The target is HxsD, a His-Xaa-Ser system protein from Gammaproteobacteria. Its site consists of a helix and the exposed edge of a neighbouring beta strand, and the binder is a 124-residue nanobody.

Target sequence: MTWPVTLKLDSAAYPLSVVQRAAYSLANTVAIQVGIETNQISLTAHPAEARLTLSPEQAHSLILQHLNDFALRDHINRETAGLREVLARAALAGCGVSQ

Starting nanobody: QVQLQESGGGLVQAGESLRLSCAASGGTSRSFHMGWFRQAPGKEREFVASISWDGTNIYAMDFVKGRFTISRDNSKNTLYLQMNSLKPEDTAVYYCAAHEGDEGTVLEDEYEYWGQGTQVTVSS

Predicted complex (target, then binder):
């Protein structure tokens, strides 16, 4: 594996918001360019200045780790959003307003 | 208060190049994520490309892949869009925009500061 590290992502599995969070979280480690297509997101990564000894394989693993972590968080947030709204409405209806 | 001023637009033939500039002033030392949007006649404004303050994150739509290059020069507080291999479909008003903050965005609604736009017309 050589630089730059490239990934092609299905945008249904990795929404742009997930990709943005992963790229931001890695800004001190890798410089990431994001290409946006209708059903696909492409990533192109180079080492950040402070990471001169980082290998392409290490970067690839870190990018996948962060993408999958944020994708899981996003999935959980979407699966629980309706429940959180129902609970918030129930709390307001039972007011008693407490902050 | 940030002020943005675009320049470099004009009339060109298909296949030619233009470089757009956006000078930022009044913004002080704050970090800005800056980008370019465009609006063709009768269409909604669409995202083209953006770049983070330190240049580590660049976002670009695929329709400009290989043809447009976004860059910035922080010593001059200036954002650039190099547009090569221009097509009539690229005819639009091009807007510079800035978002105050550390995170990148492609969403029009998240950009707080906008220039007045510069017209790019590409004839066949």
């Amino acid at each position: 594996m050589t630089w730059p590290v490239t990934l092609k992502l299905d945008s249904a599995a990795y929404p742009l918001s997930v990709v943005q969070r992963a790229a931001y979280s890695l800004a001190n480690t890798v410089a990431i360019q994001v290409g946006i297509e209708t059903n696909q997101i492409s990533l192109t990564a180079h080492p950040a200045e402070a990471r001169l000894t980082l290998s392409p394989e290490q970067a690839h693993s870190l990018i996948l780790q962060h993408l999958n972590d944020f994708a899981l968080r996003d999935h959980i947030n979407r699966e629980t959003a309706g429940l959180r709204e129902v609970l918030a409405r129930a709390a307001l209806a039972g007011c008693g307003v407490s902050q | 208060q940030v002020q943005l001023q675009e320049s470099g637009g004009g009339l060109v033939q298909a296949g030619e190049s233009l470089r757009l500039s956006c000078a930022a002033s009044g913004g002080t030392s704050r970090s800005f994520h800056m980008g370019w949007f465009r609006q063709a006649p009768g269409k909604e404004r669409e995202f083209v490309a953006s770049i983070s303050w330190d240049g580590t994150n660049i976002y670009a739509m695929d329709f400009v892949k290989g043809r447009f290059t976004i860059s910035r020069d922080n010593s001059k507080n200036t954002l650039y869009l190099q547009m090569n291999s221009l097509k009539p479909e690229d005819t639009a008003v091009y807007y510079c925009a800035a978002h105050e903050g550390d995170e990148g965005t492609v969403l029009e609604d998240e950009y707080e500061y906008w220039g007045q736009g510069t017209q790019v017309t590409v004839s066949s």

Binding was never measured: every structure and outcome here is a model's prediction. Numbering runs sequentially along each chain and follows no antibody scheme.

At the start, CDR2 and the adjoining framework lie along the strand, with binder T56, I58, A60 and D62 making backbone hydrogen bonds to target I32, V34 and I36. Binder N57 and Y59 meet the helix, as do D102, E103 and V106 of CDR3. Each round mutates the best design so far, the incumbent.

Round 1, D54->R/Y59->L, makes binding more likely by the model and gives a new incumbent. In CDR2, D54 has no lasting partner, whereas the longer arginine hydrogen-bonds to target N28. Leucine at 59 keeps the tyrosine's contacts with target Q20 and V34 but trades L16 for I36, and binder V106 also leaves target L16. The new hydrogen bond may explain the gain, but neither mutation is tested alone.

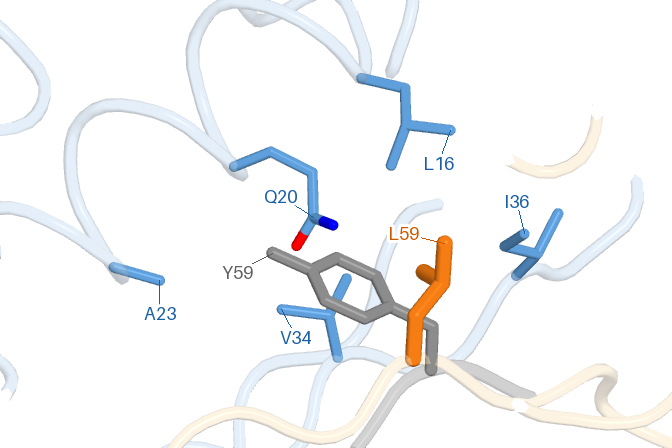
Y59->L is shown with the old side chain in gray, the new in orange, and target L16, Q20, V34 and I36 in blue. The close-ups each come from a single predicted structure, whose polar contacts are dashed; the text follows the consensus of the predictions, so the two can differ.

Round 2 tries N57->F/G104->Y, and the model finds binding far less likely. Binder N57 hydrogen-bonds to the backbone of target A23, while G104 in CDR3 grazes target Q20. The variant cannot be placed reliably, so any reason is an inference: phenylalanine cannot supply that bond, and tyrosine may crowd the helix.

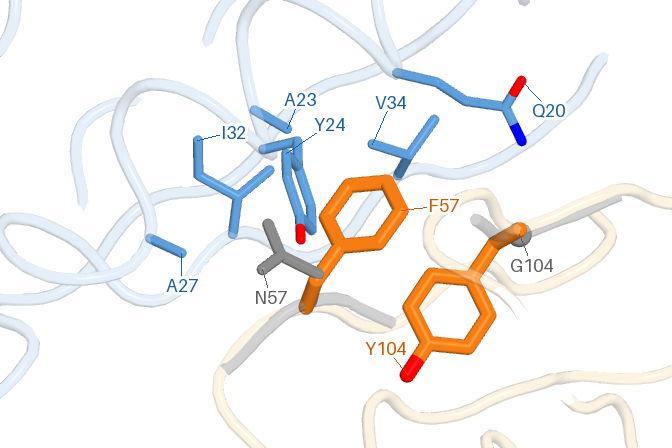
N57->F/G104->Y is shown with target Q20, A23, Y24 and I32.

With W53->S/I58->T, round 3 is more likely to bind in the model, and both mutations are kept. Neither residue at 53 holds a target contact. Threonine at 58, beta-branched like isoleucine and so suited to a strand, preserves the backbone bonds to target I32 and V34 and the packing against Q33. Binder T56 loses its bond to target I32, so the contacts do not explain the improvement.

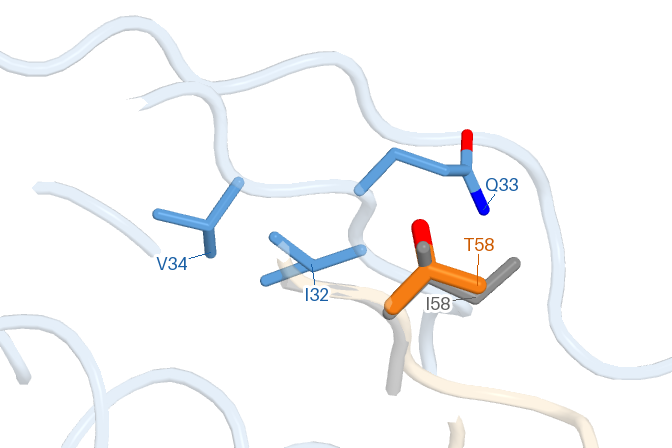
I58->T lies beside target I32, Q33 and V34.

Round 4 brings T58->V/G104->A, and the predicted chance of binding drops sharply. No dependable complex emerges. In the incumbent, the G104 backbone now hydrogen-bonds to target Q20 and Y24. Even a methyl group might disturb so close an approach, though the loss of the hydroxyl at 58 may also matter.

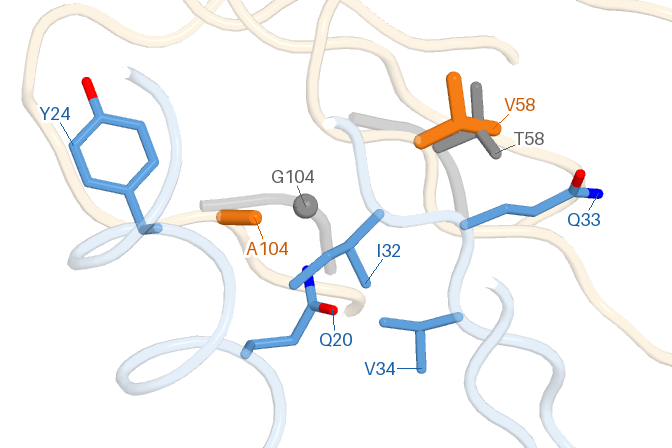
T58->V/G104->A appears with target Q20, Y24 and I32 to V34.

D102->W/G104->D, in round 5, is much less likely to bind, by the model. Both original CDR3 residues reach target Y24 through their backbones, and the variant has no trustworthy placement. A bulky indole and a charged replacement for glycine could reshape that loop.

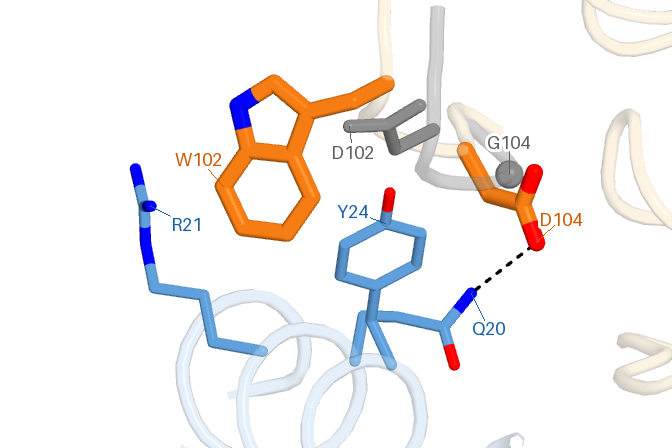
D102->W/G104->D is drawn with target Q20, R21 and Y24.

In round 6, S52->T/T56->Y leaves the modelled prospect of binding far poorer. In CDR2, S52 only brushes target Y24, and T56 lightly touches target A31, I32 and Q33. The variant's position is uncertain; light contact may not mean there is room for larger side chains.

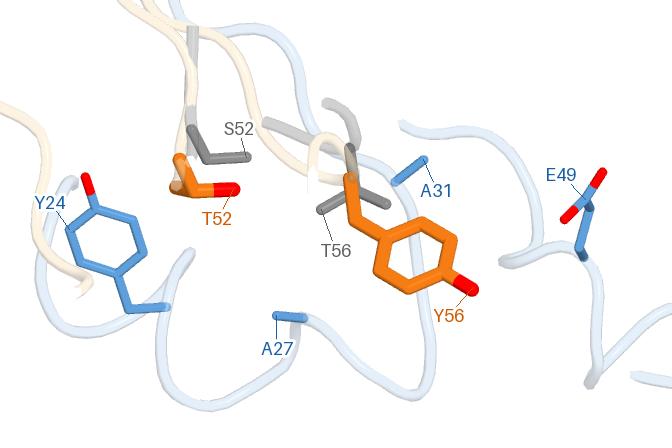
S52->T/T56->Y is shown with target Y24, A27, A31 and E49.

Round 7 introduces S52->W/R54->W, which the model rates far less likely to bind. It finds no convincing arrangement for the pair. The arginine that bonds to target N28 is gone, and two large rings may be hard to fit beside the helix.

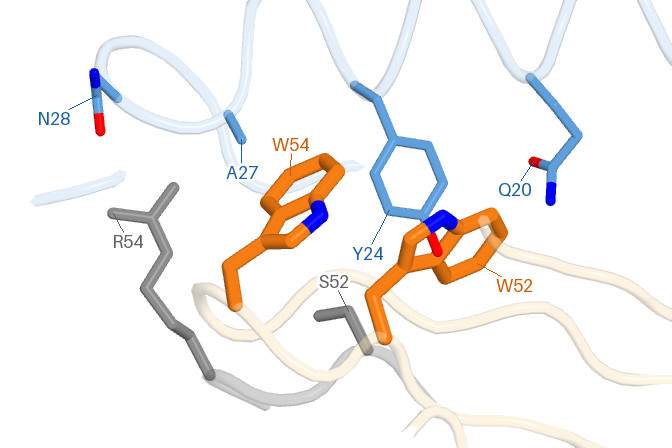
S52->W/R54->W is laid onto the incumbent's pose near target Y24, A27 and N28.

For N57->S/G104->Q in round 8, binding is predicted to be much less likely. The geometry is unresolved. Serine may be too short to reproduce the asparagine's bond to target A23, while glutamine adds bulk where glycine approaches target Q20 and Y24.

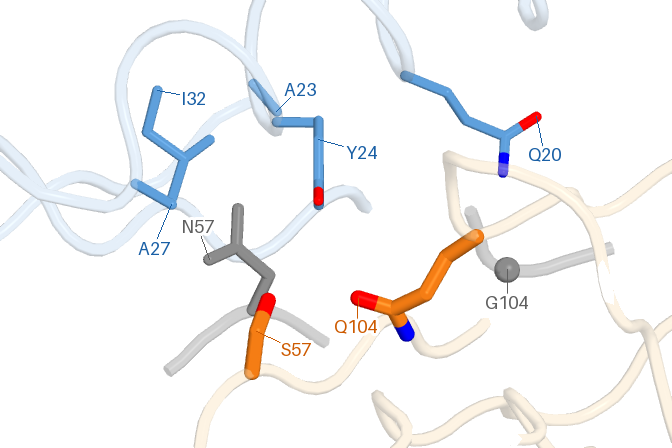
N57->S/G104->Q appears with target Q20, A23, Y24 and I32.

Round 9 tests R54->K/L59->M, and the computed likelihood of binding falls steeply. In the incumbent, R54 bonds to target N28 and L59 rests against target L16, V34 and I36. Although charge and hydrophobicity are conserved, the variant has no reliable fit, so side-chain shape may matter at one or both positions.

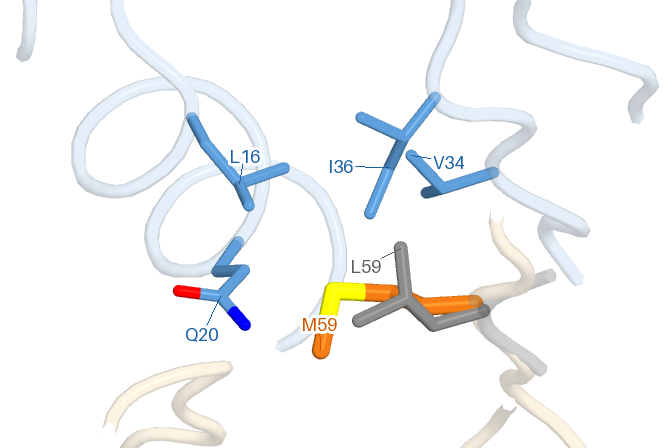
L59->M is drawn among target L16, Q20, V34 and I36.

Round 10, S52->W/D102->F, is far less likely to bind according to the model. Both positions adjoin target Y24, S52 by a glancing contact and D102 by a backbone hydrogen bond. Aromatic rings can stack with tyrosine, but no credible complex forms here, perhaps for lack of space.

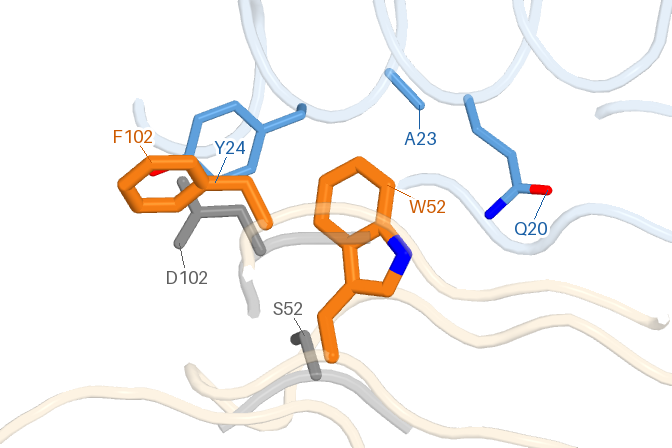
S52->W/D102->F is shown with target Q20, A23 and Y24.

In round 11, T56->V/L59->Y makes binding far more likely by the model, and the variant becomes the incumbent. Valine swaps threonine's hydroxyl for a methyl and settles against target A27 and A31, small nonpolar residues that plausibly suit it. Position 59 regains its original tyrosine, touching target Q20 and V34 where leucine touched L16, V34 and I36.

The neighbours adjust too. Binder N57 gains packing against target A23 and a bond to the I32 backbone, while binder T58 stops packing against target Q33. Framework K65 exchanges a salt bridge with target E37 for a hydrogen bond to target S42. The credit cannot be divided between the two mutations.

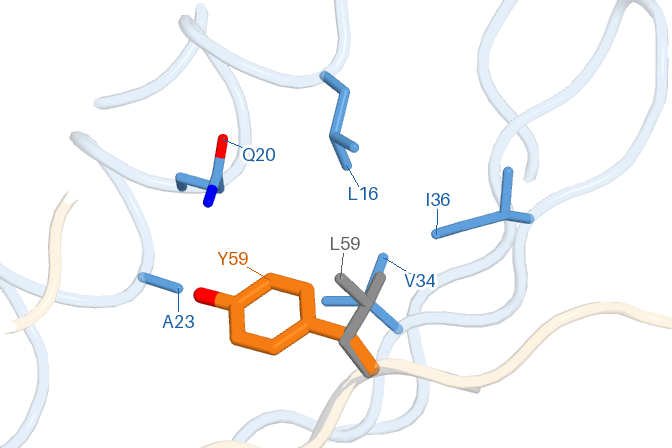
L59->Y is drawn among target L16, Q20, A23, V34 and I36.

Round 12 makes T58->E/E103->S, greatly lowering the predicted chance of binding. Binder T58 pairs with the target strand, and E103 skims target Q20. The model cannot settle on a placement, possibly because glutamate supports a strand less well than threonine.

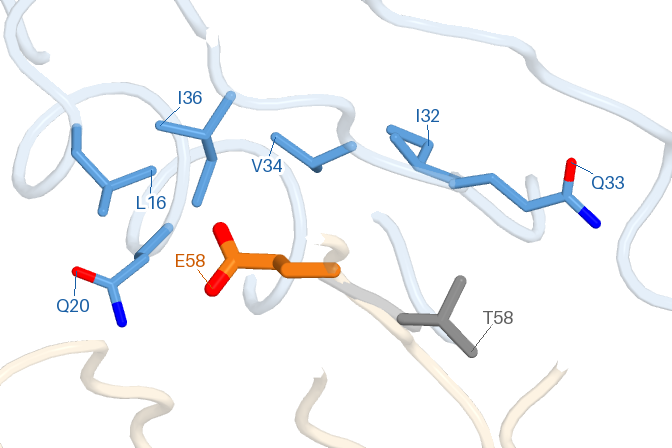
T58->E is laid onto the incumbent's pose near target I32, Q33 and V34.

T58->V/D102->P follows in round 13 and is much less likely to bind in the model. Valine keeps the backbone bonds to target I32 and V34 and adds packing against Q33, while proline lies against target Y24 as aspartate did. These contacts leave the loss unexplained.

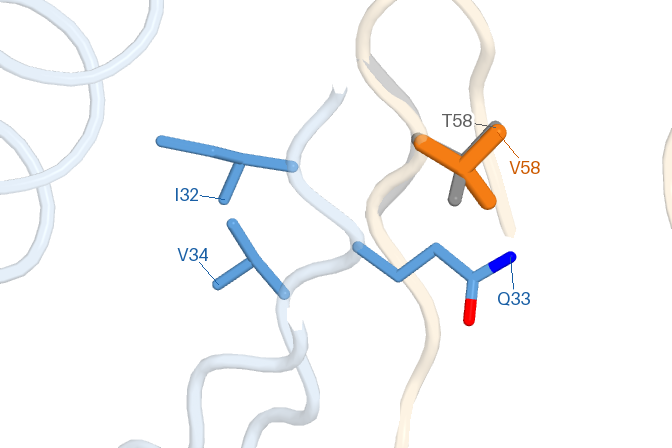
T58->V appears beside target I32, Q33 and V34.

With R54->G/T58->S in round 14, the model judges binding far less likely. Serine preserves the strand pairing, but glycine gives up the bond to target N28, and binder K65 loses target S42. Those missing bonds and a more flexible CDR2 could each contribute.

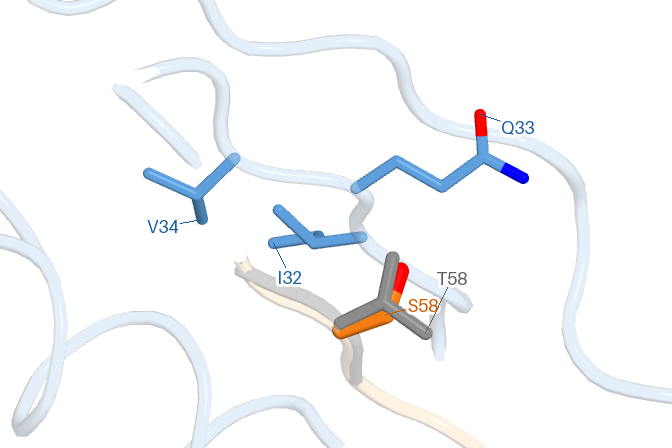
T58->S is shown with target I32, Q33 and V34.

Round 15 tries T58->W/D102->R, and modelled binding becomes much less likely. The incumbent uses T58 to pair with target I32 and V34, and D102 to pack against target Y24. The variant has no dependable orientation; bulk at the strand or reversed charge in CDR3 might be responsible.

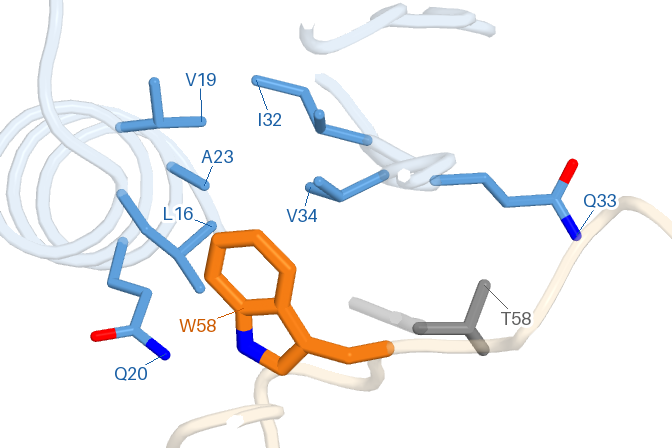
T58->W is drawn with target Q20, A23 and I32 to V34.

In round 16, V56->Q/T58->S sharply reduces the computed chance of binding. Glutamine still touches target A27 but loses A31, suggesting that a long polar side chain fits this patch poorly. Serine keeps the backbone pairing and binder E103 gains contact with target Y24, but the bond from binder K65 to target S42 disappears, as in the other serine-58 variant.

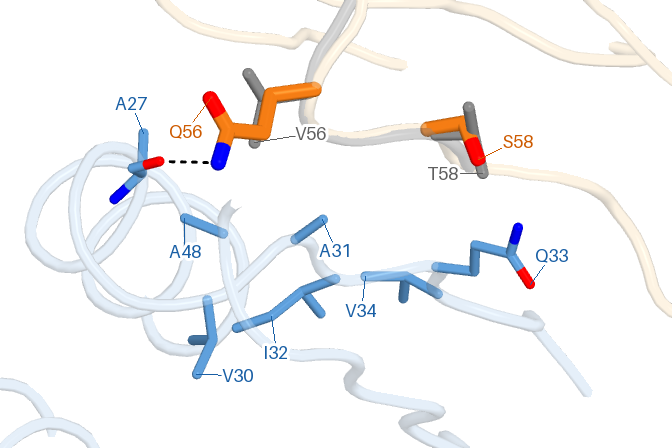
V56->Q/T58->S appears with target A27, A31, I32 and V34.

Round 17, Y59->F/G104->R, is far less likely to bind, by the model. No reliable complex is found. Phenylalanine removes the hydroxyl from the ring that meets target Q20 and V34, and arginine may be too large where glycine just reaches target Q20.

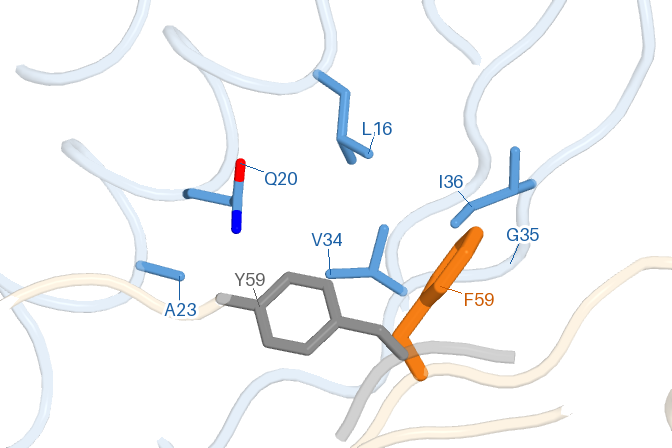
Y59->F is laid onto the incumbent's pose among target L16, Q20, V34 and I36.

The best design is the incumbent from round 11, predicted to be far more likely to bind than the start and modelled with a confident interface. It carries W53->S/D54->R/T56->V/I58->T, all in CDR2.

Final nanobody: QVQLQESGGGLVQAGESLRLSCAASGGTSRSFHMGWFRQAPGKEREFVASISSRGVNTYAMDFVKGRFTISRDNSKNTLYLQMNSLKPEDTAVYYCAAHEGDEGTVLEDEYEYWGQGTQVTVSS

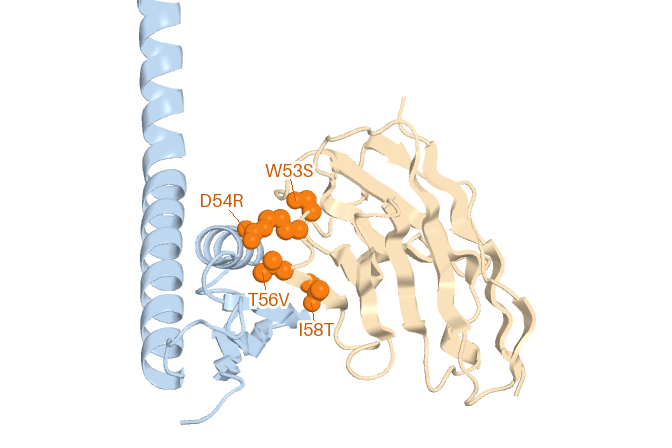
The final complex shows the target in pale blue, the binder in pale orange, and side chains that differ from the start as orange spheres.

The predictions favor a binder that extends the target's sheet, pairing the backbones of T58, A60 and D62 with target I32, V34 and I36. Around that strand, they favor arginine at 54 to reach target N28, a compact nonpolar valine at 56 against target A27 and A31, and asparagine at 57 to bond with the target backbone. Threonine is preferred at 58 and, alongside V56, tyrosine at 59. Framework M61 and K65 meet target I36 and S42, while D102, T105 and V106 of CDR3 cover target Y24, Q20 and L16, respectively.

The predictions disfavor designs that replace binder G104 or D102, enlarge S52, or move away from R54, N57 or T58. Because every mutation comes with a partner, these are patterns across variants, and none is established for a position alone.